Changes to a minibinder against a phage protein

The target is a phage protein, or possibly one domain of it: MKSYTQFLNEAVLNEASSTEIQAVAKAAIAAGKYSYKDASDESRFQFARDMKAEGFTGNAVSMAWKSLVATGAAFAKASGKPAPKADPKATQEKNIVKGIISKYEAILKELLVIKTEGQKLARAYSFKDNPHAHSLEYVEDIQKIIKDRIWSAKQIK

The starting binder, a 65-residue minibinder: GPTEREAAEEFSRRMKDAKEFLASGDDDQVALDRAHEVAVDYQAFRRGATPEEVAEDLARRARAQ

Folding the sequences together gives this model.
Amino acid sequence: MKSYTQFLNEAVLNEASSTEIQAVAKAAIAAGKYSYKDASDESRFQFARDMKAEGFTGNAVSMAWKSLVATGAAFAKASGKPAPKADPKATQEKNIVKGIISKYEAILKELLVIKTEGQKLARAYSFKDNPHAHSLEYVEDIQKIIKDRIWSAKQIK
Amino acid sequence: GPTEREAAEEFSRRMKDAKEFLASGDDDQVALDRAHEVAVDYQAFRRGATPEEVAEDLARRARAQ
């Protein structure tokens, strides 16, 4: 069974990387660096090889292909403009940072659900020493740490 | 089985440990997995549900926000 962190990583990084892969692919197609005739498996495998040469691998490449096919952008003709030279290492590093931010944001949303349920329990608990209140303090501390790390990650561009 | 107080105290202790590990900066992925496991286990106890059911529900609710 995948850990919660592995699950979030795969879902979030794949979406973010797909957007970046689509941009790189569109520019390269416009420049005539790559071309694809149809939605066949041959074209899909060629796209995967071409994107690997640009520094992208994994499920995000498959997602990008599906999107480019659905919009017809995969089959666009060259416009003669040169492709921007993508730096695959810099693009990959940027996608990793985006994935970390998205992972932390997803965890903050889940902690909010937990905090909201805990507040209901704390309000219903009539004892002087309320153990649910102590639990909430630690949840809030975790949220603060995560918010600080999101802020720090966003300063890196 | 534990009382609600005993479960809340155990949840508090485990969440404190996860917070301290996260604050150390050692391995955020491991720290977050521990915090998630604690949250899932506590909710599973509270609801009388399996950890898997709770994990799916929490993820679904978080996505809807």
């Amino acid at each position: 069974m995948k850990s919660y962190t592995q699950f979030l990583n795969e879902a979030v990084l794949n979406e973010a990387s797909s957007t970046e892969i689509q941009a790189v692919a569109k520019a390269a197609i416009a420049a005539g660096k790559y071309s694809y005739k149809d939605a066949s498996d041959e074209s899909r495998f060629q796209f995967a090889r071409d994107m690997k040469a640009e520094g992208f691998t994994g499920n995000a490449v498959s997602m990008a292909w599906k999107s480019l096919v659905a919009t017809g952008a995969a089959f666009a003709k060259a416009s003669g403009k040169p492709a921007p030279k993508a730096d695959p290492k810099a693009t990959q590093e940027k996608n990793i940072v985006k994935g970390i931010i998205s992972k932390y944001e997803a965890i903050l949303k889940e902690l909010l659900v937990i905090k909201t349920e805990g507040q209901k329990l704390a309000r219903a608990y009539s004892f002087k020493d309320n153990p649910h209140a102590h639990s909430l303090e630690y949840v809030e501390d975790i949220q603060k740490i995560i918010k600080d790390r999101i802020w720090s990650a966003k300063q890196i561009k | 089985g534990p009382t609600e107080r005993e479960a809340a105290e155990e949840f508090s202790r485990r969440m404190k440990d996860a917070k301290e590990f996260l604050a150390s900066g050692d391995d955020d992925q491991v720290a977050l997995d521990r915090a998630h496991e604690v949250a899932v286990d506590y909710q599973a106890f509270r609801r009388g549900a399996t950890p898997e059911e709770v994990a799916e529900d929490l993820a679904r609710r978080a996505r809807a926000q």

All structures and outcomes here are computed rather than measured, and each effect comes from comparing predicted interfaces.

Trial 1 makes R5K on the starting binder, our first template (the best design so far), and the outcome is a predicted loss of binding. In the binder's first helix, Arg5 rests on target Pro131 and holds Asp129 by a salt bridge and a hydrogen bond to its backbone. Lysine keeps the charge but lacks arginine's broad, flat tip, which may matter, though the variant cannot be placed reliably on the target.

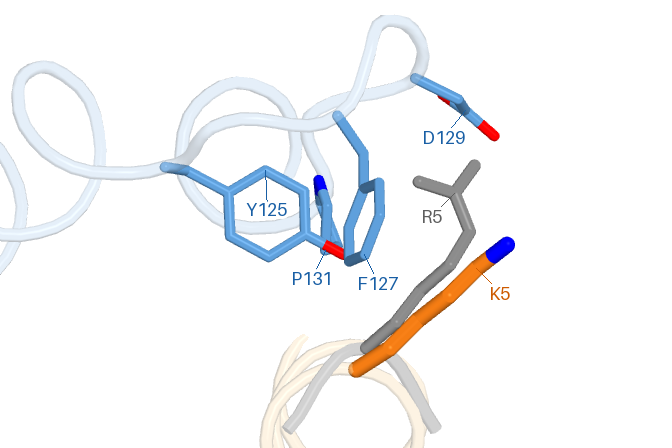
R5K near target Phe127, Asp129 and Pro131, with the old side chain gray, the new one orange and target residues blue. In every panel, a dashed line is a polar contact in that particular model; only those that persist from model to model count as bonds in the text.

Trial 2 puts Q65Y on the binder, and predicted binding is down against the template. Gln65, at the end of the binder chain, only grazes target Lys109, Leu112 and Val113. The tyrosine variant's placement is uncertain, and such faint contacts do not explain the loss.

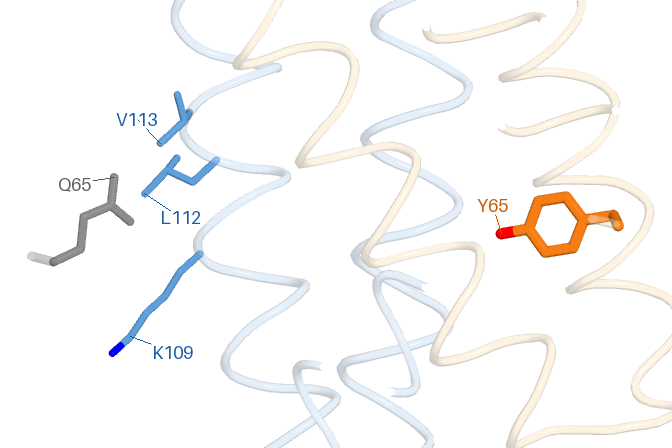
Q65Y laid onto the template's pose, beside target Lys109, Leu112 and Val113.

Under E4S, A8K and G25Q in trial 3, modelled affinity moves downward. Binder Ala8 sits against target Pro131, while binder Glu4 brushes target Leu121 and His132, and the binder's loop residue Gly25 skims target Arg149. No dependable pose emerges for the variant, and no single change can be blamed.

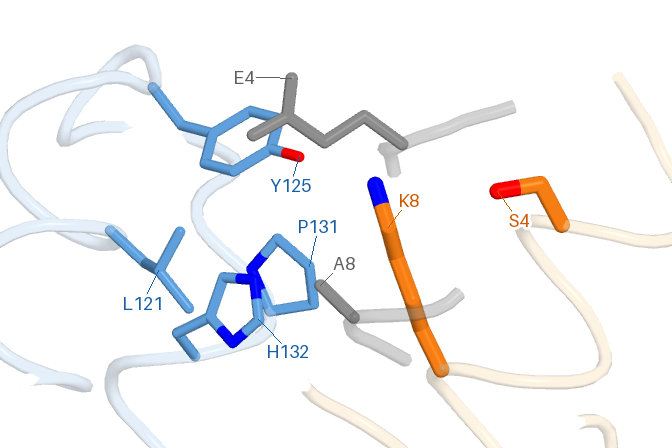
A8K and E4S with target Leu121, Tyr125, Pro131 and His132.

In trial 4, the predicted effect of A8T on binding is strongly unfavorable. Threonine branches next to the backbone, so it may crowd target Pro131 where alanine's methyl group fitted, and it suits a helix less well. The variant has no trustworthy pose in which to check either idea.

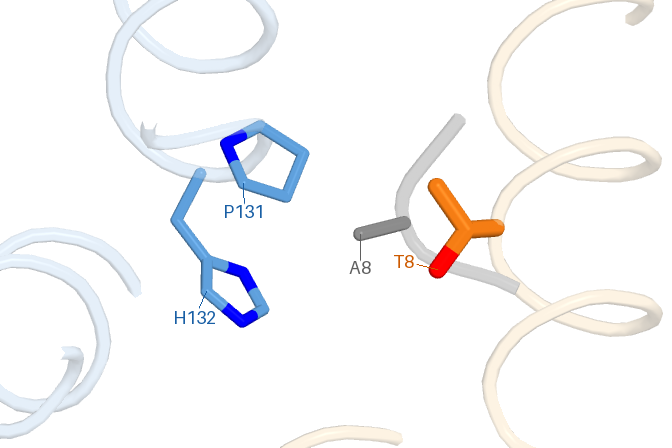
A8T laid onto the template's pose, next to target Pro131 and His132.

The outcome of S12L in trial 5 is a predicted gain in binding. Ser12, in the binder's first helix, meets only target Ser135, whereas leucine also reaches Pro131, His134 and Tyr138. A larger nonpolar side chain probably covers these rings better. Binder Glu4 and Arg5 also gain contact with target Phe127, and Arg5 trades its salt bridge to target Asp129 for a hydrogen bond to the Lys128 backbone. This variant becomes the template.

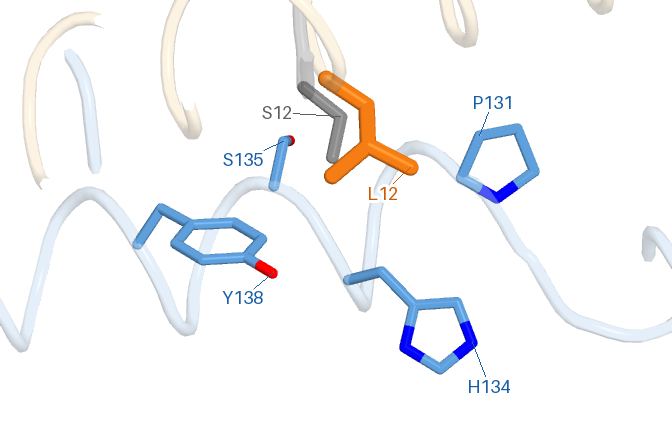
S12L among target Pro131, His134, Ser135 and Tyr138.

Trial 6 puts Q43L on the binder, and predicted binding is sharply down. Gln43, in the binder's second helix, has no steady partner, while leucine lies against target Glu117. Binder Tyr42 gains contacts with target Leu121 and His132, but binder Glu4 and Arg5 leave target Phe127, and Glu4 loses its hydrogen bond to His132. The cost may lie in this loosening of the first helix.

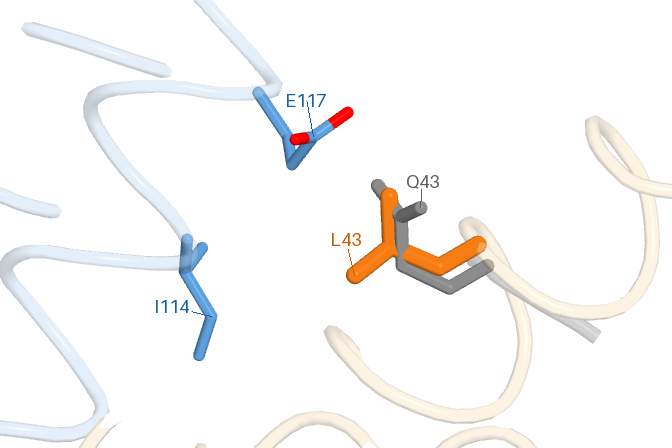
Q43L by target Ile114 and Glu117, with the old binder laid onto the new pose.

Under L12Y in trial 7, expected affinity falls. Tyrosine still meets target His134, Ser135 and Tyr138 but gives up Pro131. The pose shifts, bringing new contacts such as a hydrogen bond from binder Gln43 to the backbone of target Glu110. The long, rigid ring may be too much for a site that accommodates leucine.

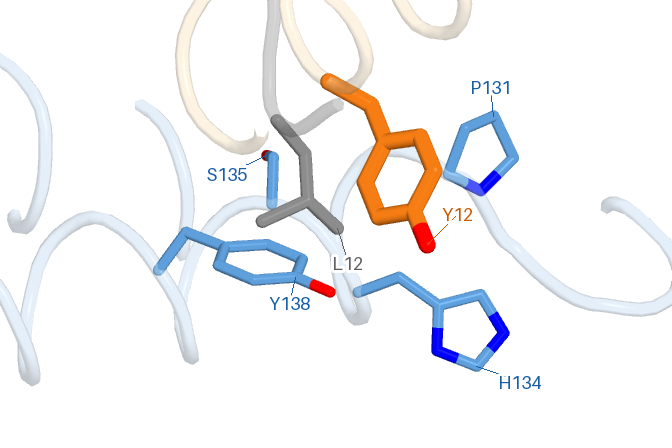
L12Y with target Pro131, His134, Ser135 and Tyr138, the old binder laid onto the new pose.

In trial 8, the computed effect of P51V on binding is very unfavorable. Neither residue makes steady contact with the target from this spot in the binder's third helix, so direct contacts offer no explanation. Proline often suits a helix's first turn, and replacing it might disturb the fold. At a distance, binder Glu4 again loses target Phe127 and His132.

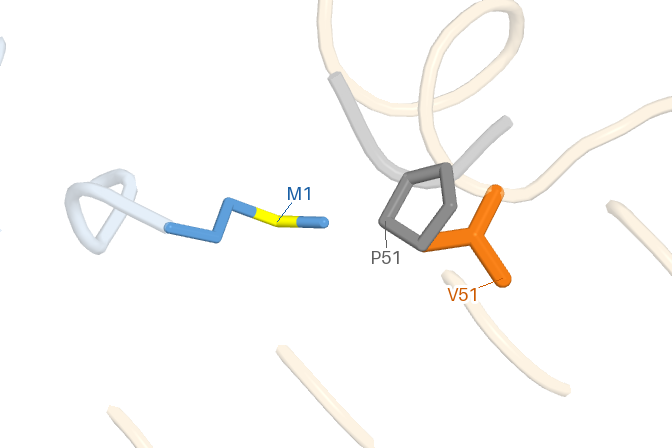
P51V shown with target Met1.

The outcome of H36R in trial 9 is a large predicted loss of binding. His36, in the binder's second helix, hydrogen-bonds to target Glu110. Arginine might seem a natural partner for that acid, but it lies against target Ile107 instead, perhaps because it is too long to make the same bond. A salt bridge gained between binder Lys19 and target Asp141 does not compensate.

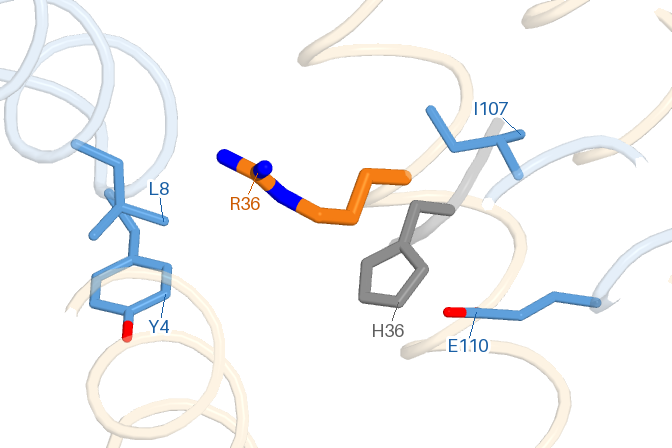
H36R with target Tyr4, Leu8, Ile107 and Glu110.

Trial 10 combines L22G, Y42F and A62G, and predicted binding is far below the template's. Binder Leu22 covers target Ile142 and Ile145, binder Tyr42 lightly meets target Leu121 and His132, and binder Ala62 lies against target Lys109 and Glu110. Glycines remove packing surface and tend to destabilize helices, a plausible cause, but the variant's pose is unresolved and the changes cannot be separated.

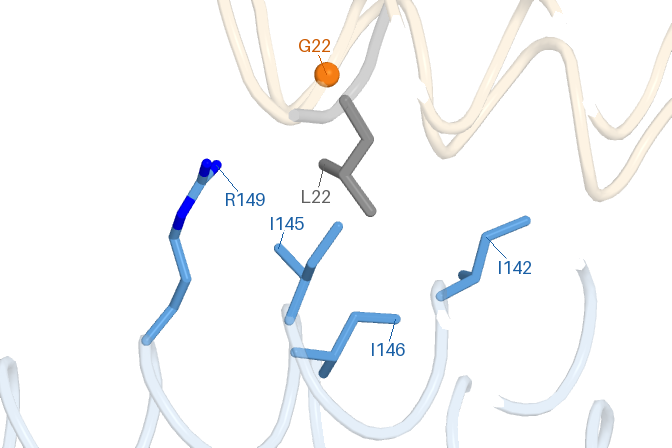
L22G laid onto the template's pose, facing target Ile142, Ile145, Ile146 and Arg149.

Under R34V, A35I and Q43L in trial 11, predicted affinity moves steeply upward. In the template, none of these second-helix positions has a steady partner. Now binder Val34 meets target Arg44 and Phe45, binder Ile35 meets target Ile142, and binder Leu43 meets target Val113 and Ile114. Binder Arg14 also gains a salt bridge to target Asp41, and binder Phe21 reaches target Phe45 and Arg49.

Broader nonpolar contact probably helps, as may removing a positive charge near target Arg44, but the credit belongs to the set. Q43L alone fares badly in trial 6, so a change that fails singly can still be part of a better combination. All three enter the template.

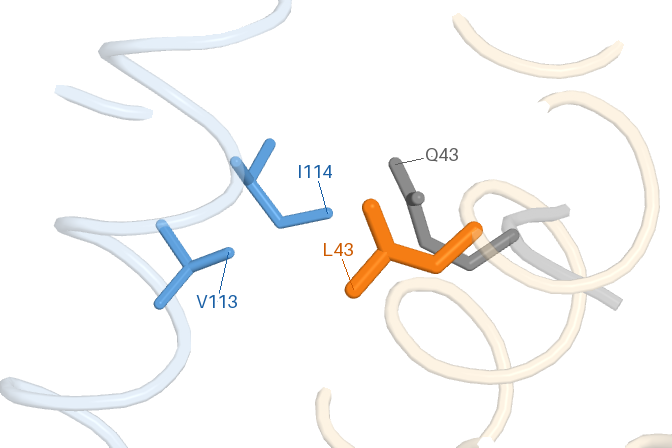
Q43L by target Val113 and Ile114, with the old binder laid onto the new pose.

In trial 12, the modelled effect of L32R on binding is unfavorable. Leu32, in the binder's second helix, nestles among target Lys103, Tyr104, Ile107 and Ile146, of which arginine keeps only Ile107. This largely nonpolar patch is probably a poor home for a charge. Binder Arg5, Ala8 and Phe11 also lose contacts, though a few others form.

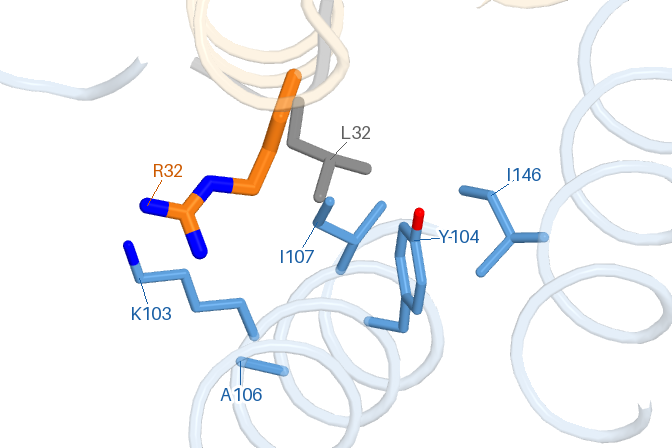
L32R among target Lys103, Tyr104, Ile107 and Ile146.

The outcome of M15L in trial 13 is a gain in predicted binding. Met15, in the binder's first helix, touches target Val139, and leucine keeps that contact while adding Ser135. Its compact, less flexible side chain may fit more snugly, even though binder Ile35 loses touch with target Ile142. M15L is carried forward.

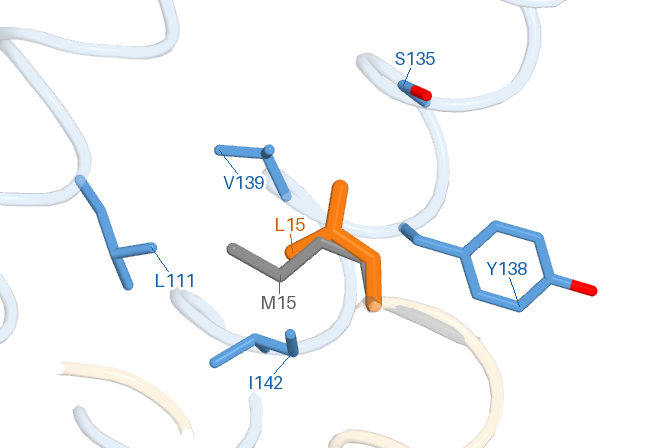
M15L with target Ser135, Tyr138, Val139 and Ile142.

Trial 14 puts L15V, L22F and I35Y on the binder, and computed binding is far down. Binder Val15 exchanges target Ser135 and Val139 for Tyr138. Binder Phe22 keeps leucine's contacts and adds target Ile142, while binder Tyr35 leaves target Ile107 for Leu111, Ile114, Val139 and Ile142. Meanwhile, binder Glu4 loses target Tyr125, Phe127 and His132. The bulkier rings may unseat the first helix, or valine may fill its site poorly. Either way, new contacts do not guarantee a better design.

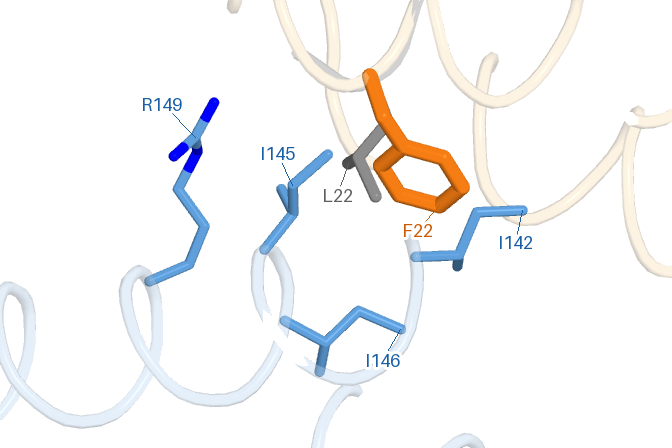
L22F facing target Ile142, Ile145, Ile146 and Arg149.

Under R46Y in trial 15, modelled affinity drops. Arg46, in the binder's second helix, leans on target Leu121, and tyrosine keeps that contact and adds His132. However, binder Glu4 and Arg5 lose target Phe127, and Arg5 moves its hydrogen bond from the target's Lys128 backbone to Tyr125. The ring may disturb the way the first helix meets this target loop.

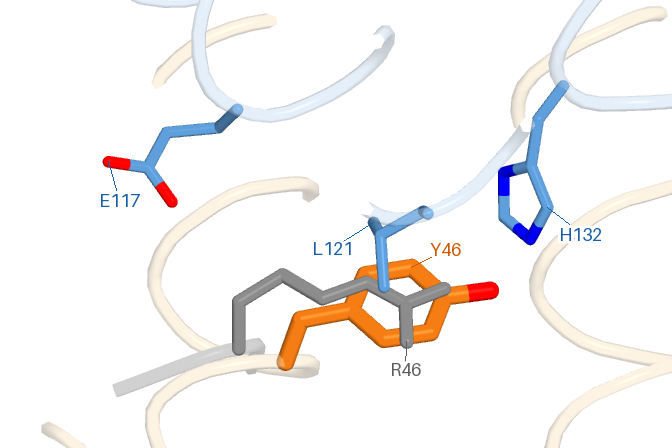
R46Y beside target Glu117, Leu121 and His132.

In trial 16, the predicted effect of A62L on binding is essentially nil. Ala62, in the binder's third helix, makes a backbone hydrogen bond to target Lys109, whereas leucine rests against target Ala106 and Lys109. The exchange appears about even, and the template keeps alanine.

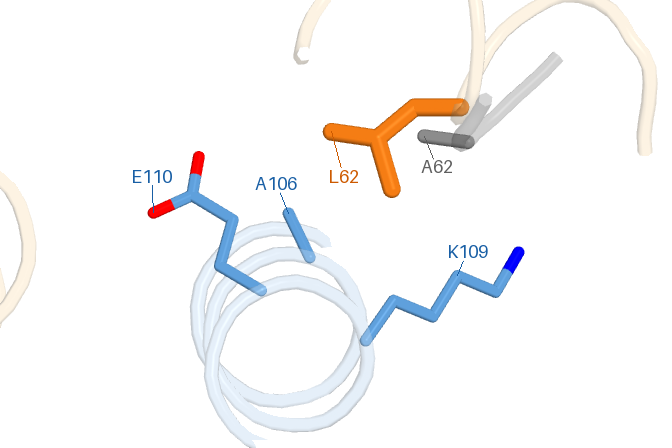
A62L near target Ala106, Lys109 and Glu110.

The outcome of R46I in trial 17 is a predicted loss of binding. Isoleucine retains target Leu121 and adds Glu117, yet binder Glu4 and Arg5 once more part from target Phe127. Since tyrosine does likewise, arginine's flexibility, or its positive charge near target Glu117, may be what suits this position.

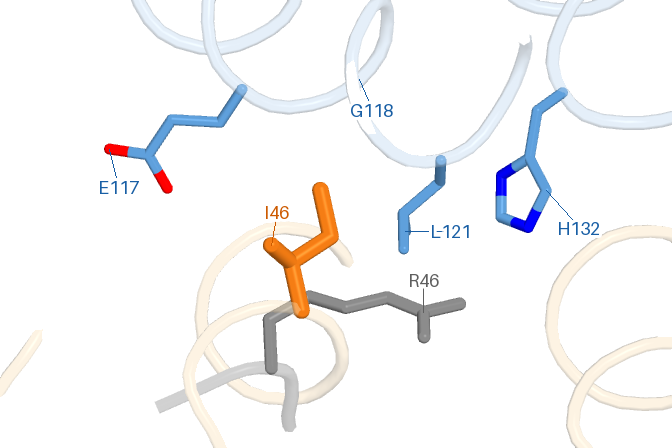
R46I with target Glu117, Gly118, Leu121 and His132.

Trial 18 makes D27T, and expected binding is down against the template. Asp27, in the loop after the binder's first helix, touches target Thr57 and hydrogen-bonds to the backbone of Gly58. Threonine touches both but loses the bond, and the salt bridge from binder Glu37 to target Lys66 also goes. These polar links seem worth more than the packing gained by binder Asp26 and Val30.

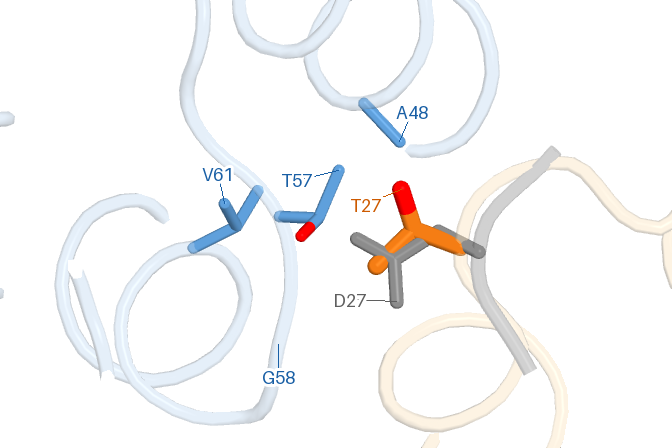
D27T near target Ala48, Thr57, Gly58 and Val61.

Under L43F in trial 19, predicted affinity hardly moves. Phenylalanine keeps leucine's contact with target Ile114 and swaps Val113 for Glu117. Elsewhere, binder Ile35 regains target Ile142 while binder Leu15 loses target Val139, among other shifts that appear to cancel. The template keeps leucine.

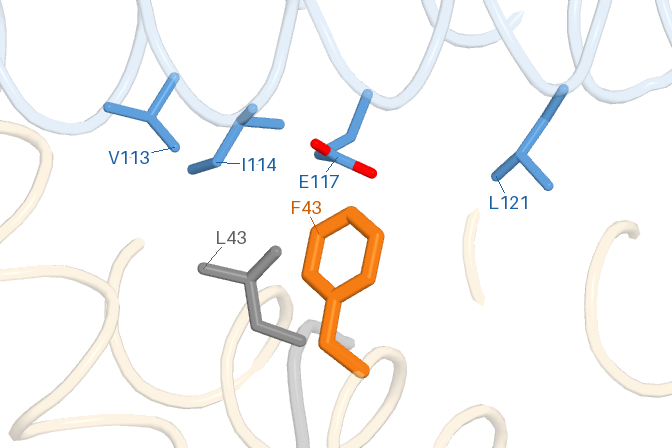
L43F beside target Val113, Ile114, Glu117 and Leu121.

The best design overall is that of trial 13, which carries S12L, M15L, R34V, A35I and Q43L and is predicted to bind far better than the start, with a confidently modelled interface: GPTEREAAEEFLRRLKDAKEFLASGDDDQVALDVIHEVAVDYLAFRRGATPEEVAEDLARRARAQ

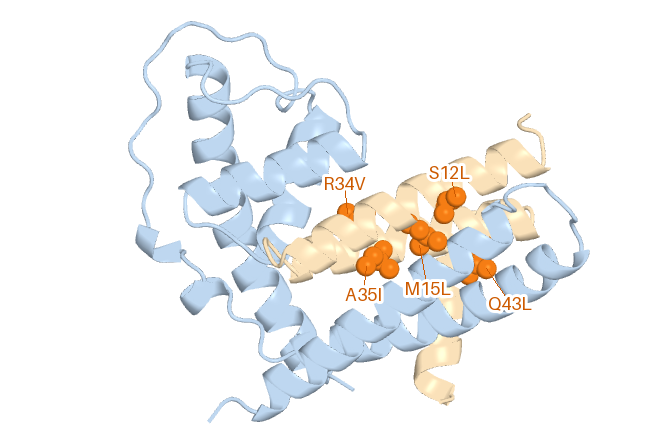
The whole final complex, with the target pale blue, the binder pale orange and the side chains that differ from the start as orange spheres.

Against this target, the predictions favor medium-sized nonpolar side chains along the binder's first two helices. Leucines at binder positions 12, 15 and 22 follow the target surface from Pro131 to Ile146, and binder Leu32 fills the patch around target Tyr104 and Ile107. Binder Val34, Ile35 and Leu43 are favored as a group, meeting target Arg44 and Phe45, Ile107, and Val113 and Ile114 respectively. Phenylalanine at binder position 43 and leucine at 62 are tolerated without predicted gain.

Around that core, the predictions favor a small alanine at binder position 8 against target Pro131, and polar side chains of suitable reach. These are binder Glu4 and Arg5 at the target's Phe127 loop, binder Asp27 at the backbone of target Gly58, binder His36 at target Glu110, and binder Arg46 beside target Leu121. Binder Pro51 is preferred to valine despite having no steady partner.

The predictions argue against threonine at binder position 8, tyrosine at 12 and arginine at 32 or 36. Less certainly, since they appear only in combinations, they also disfavor glycines in the helices and aromatic rings at 22 and 35. Several poorer variants gain a local contact while losing hold of the target's Phe127 loop, so the changes they favor are those that add packing while leaving that end of the interface seated.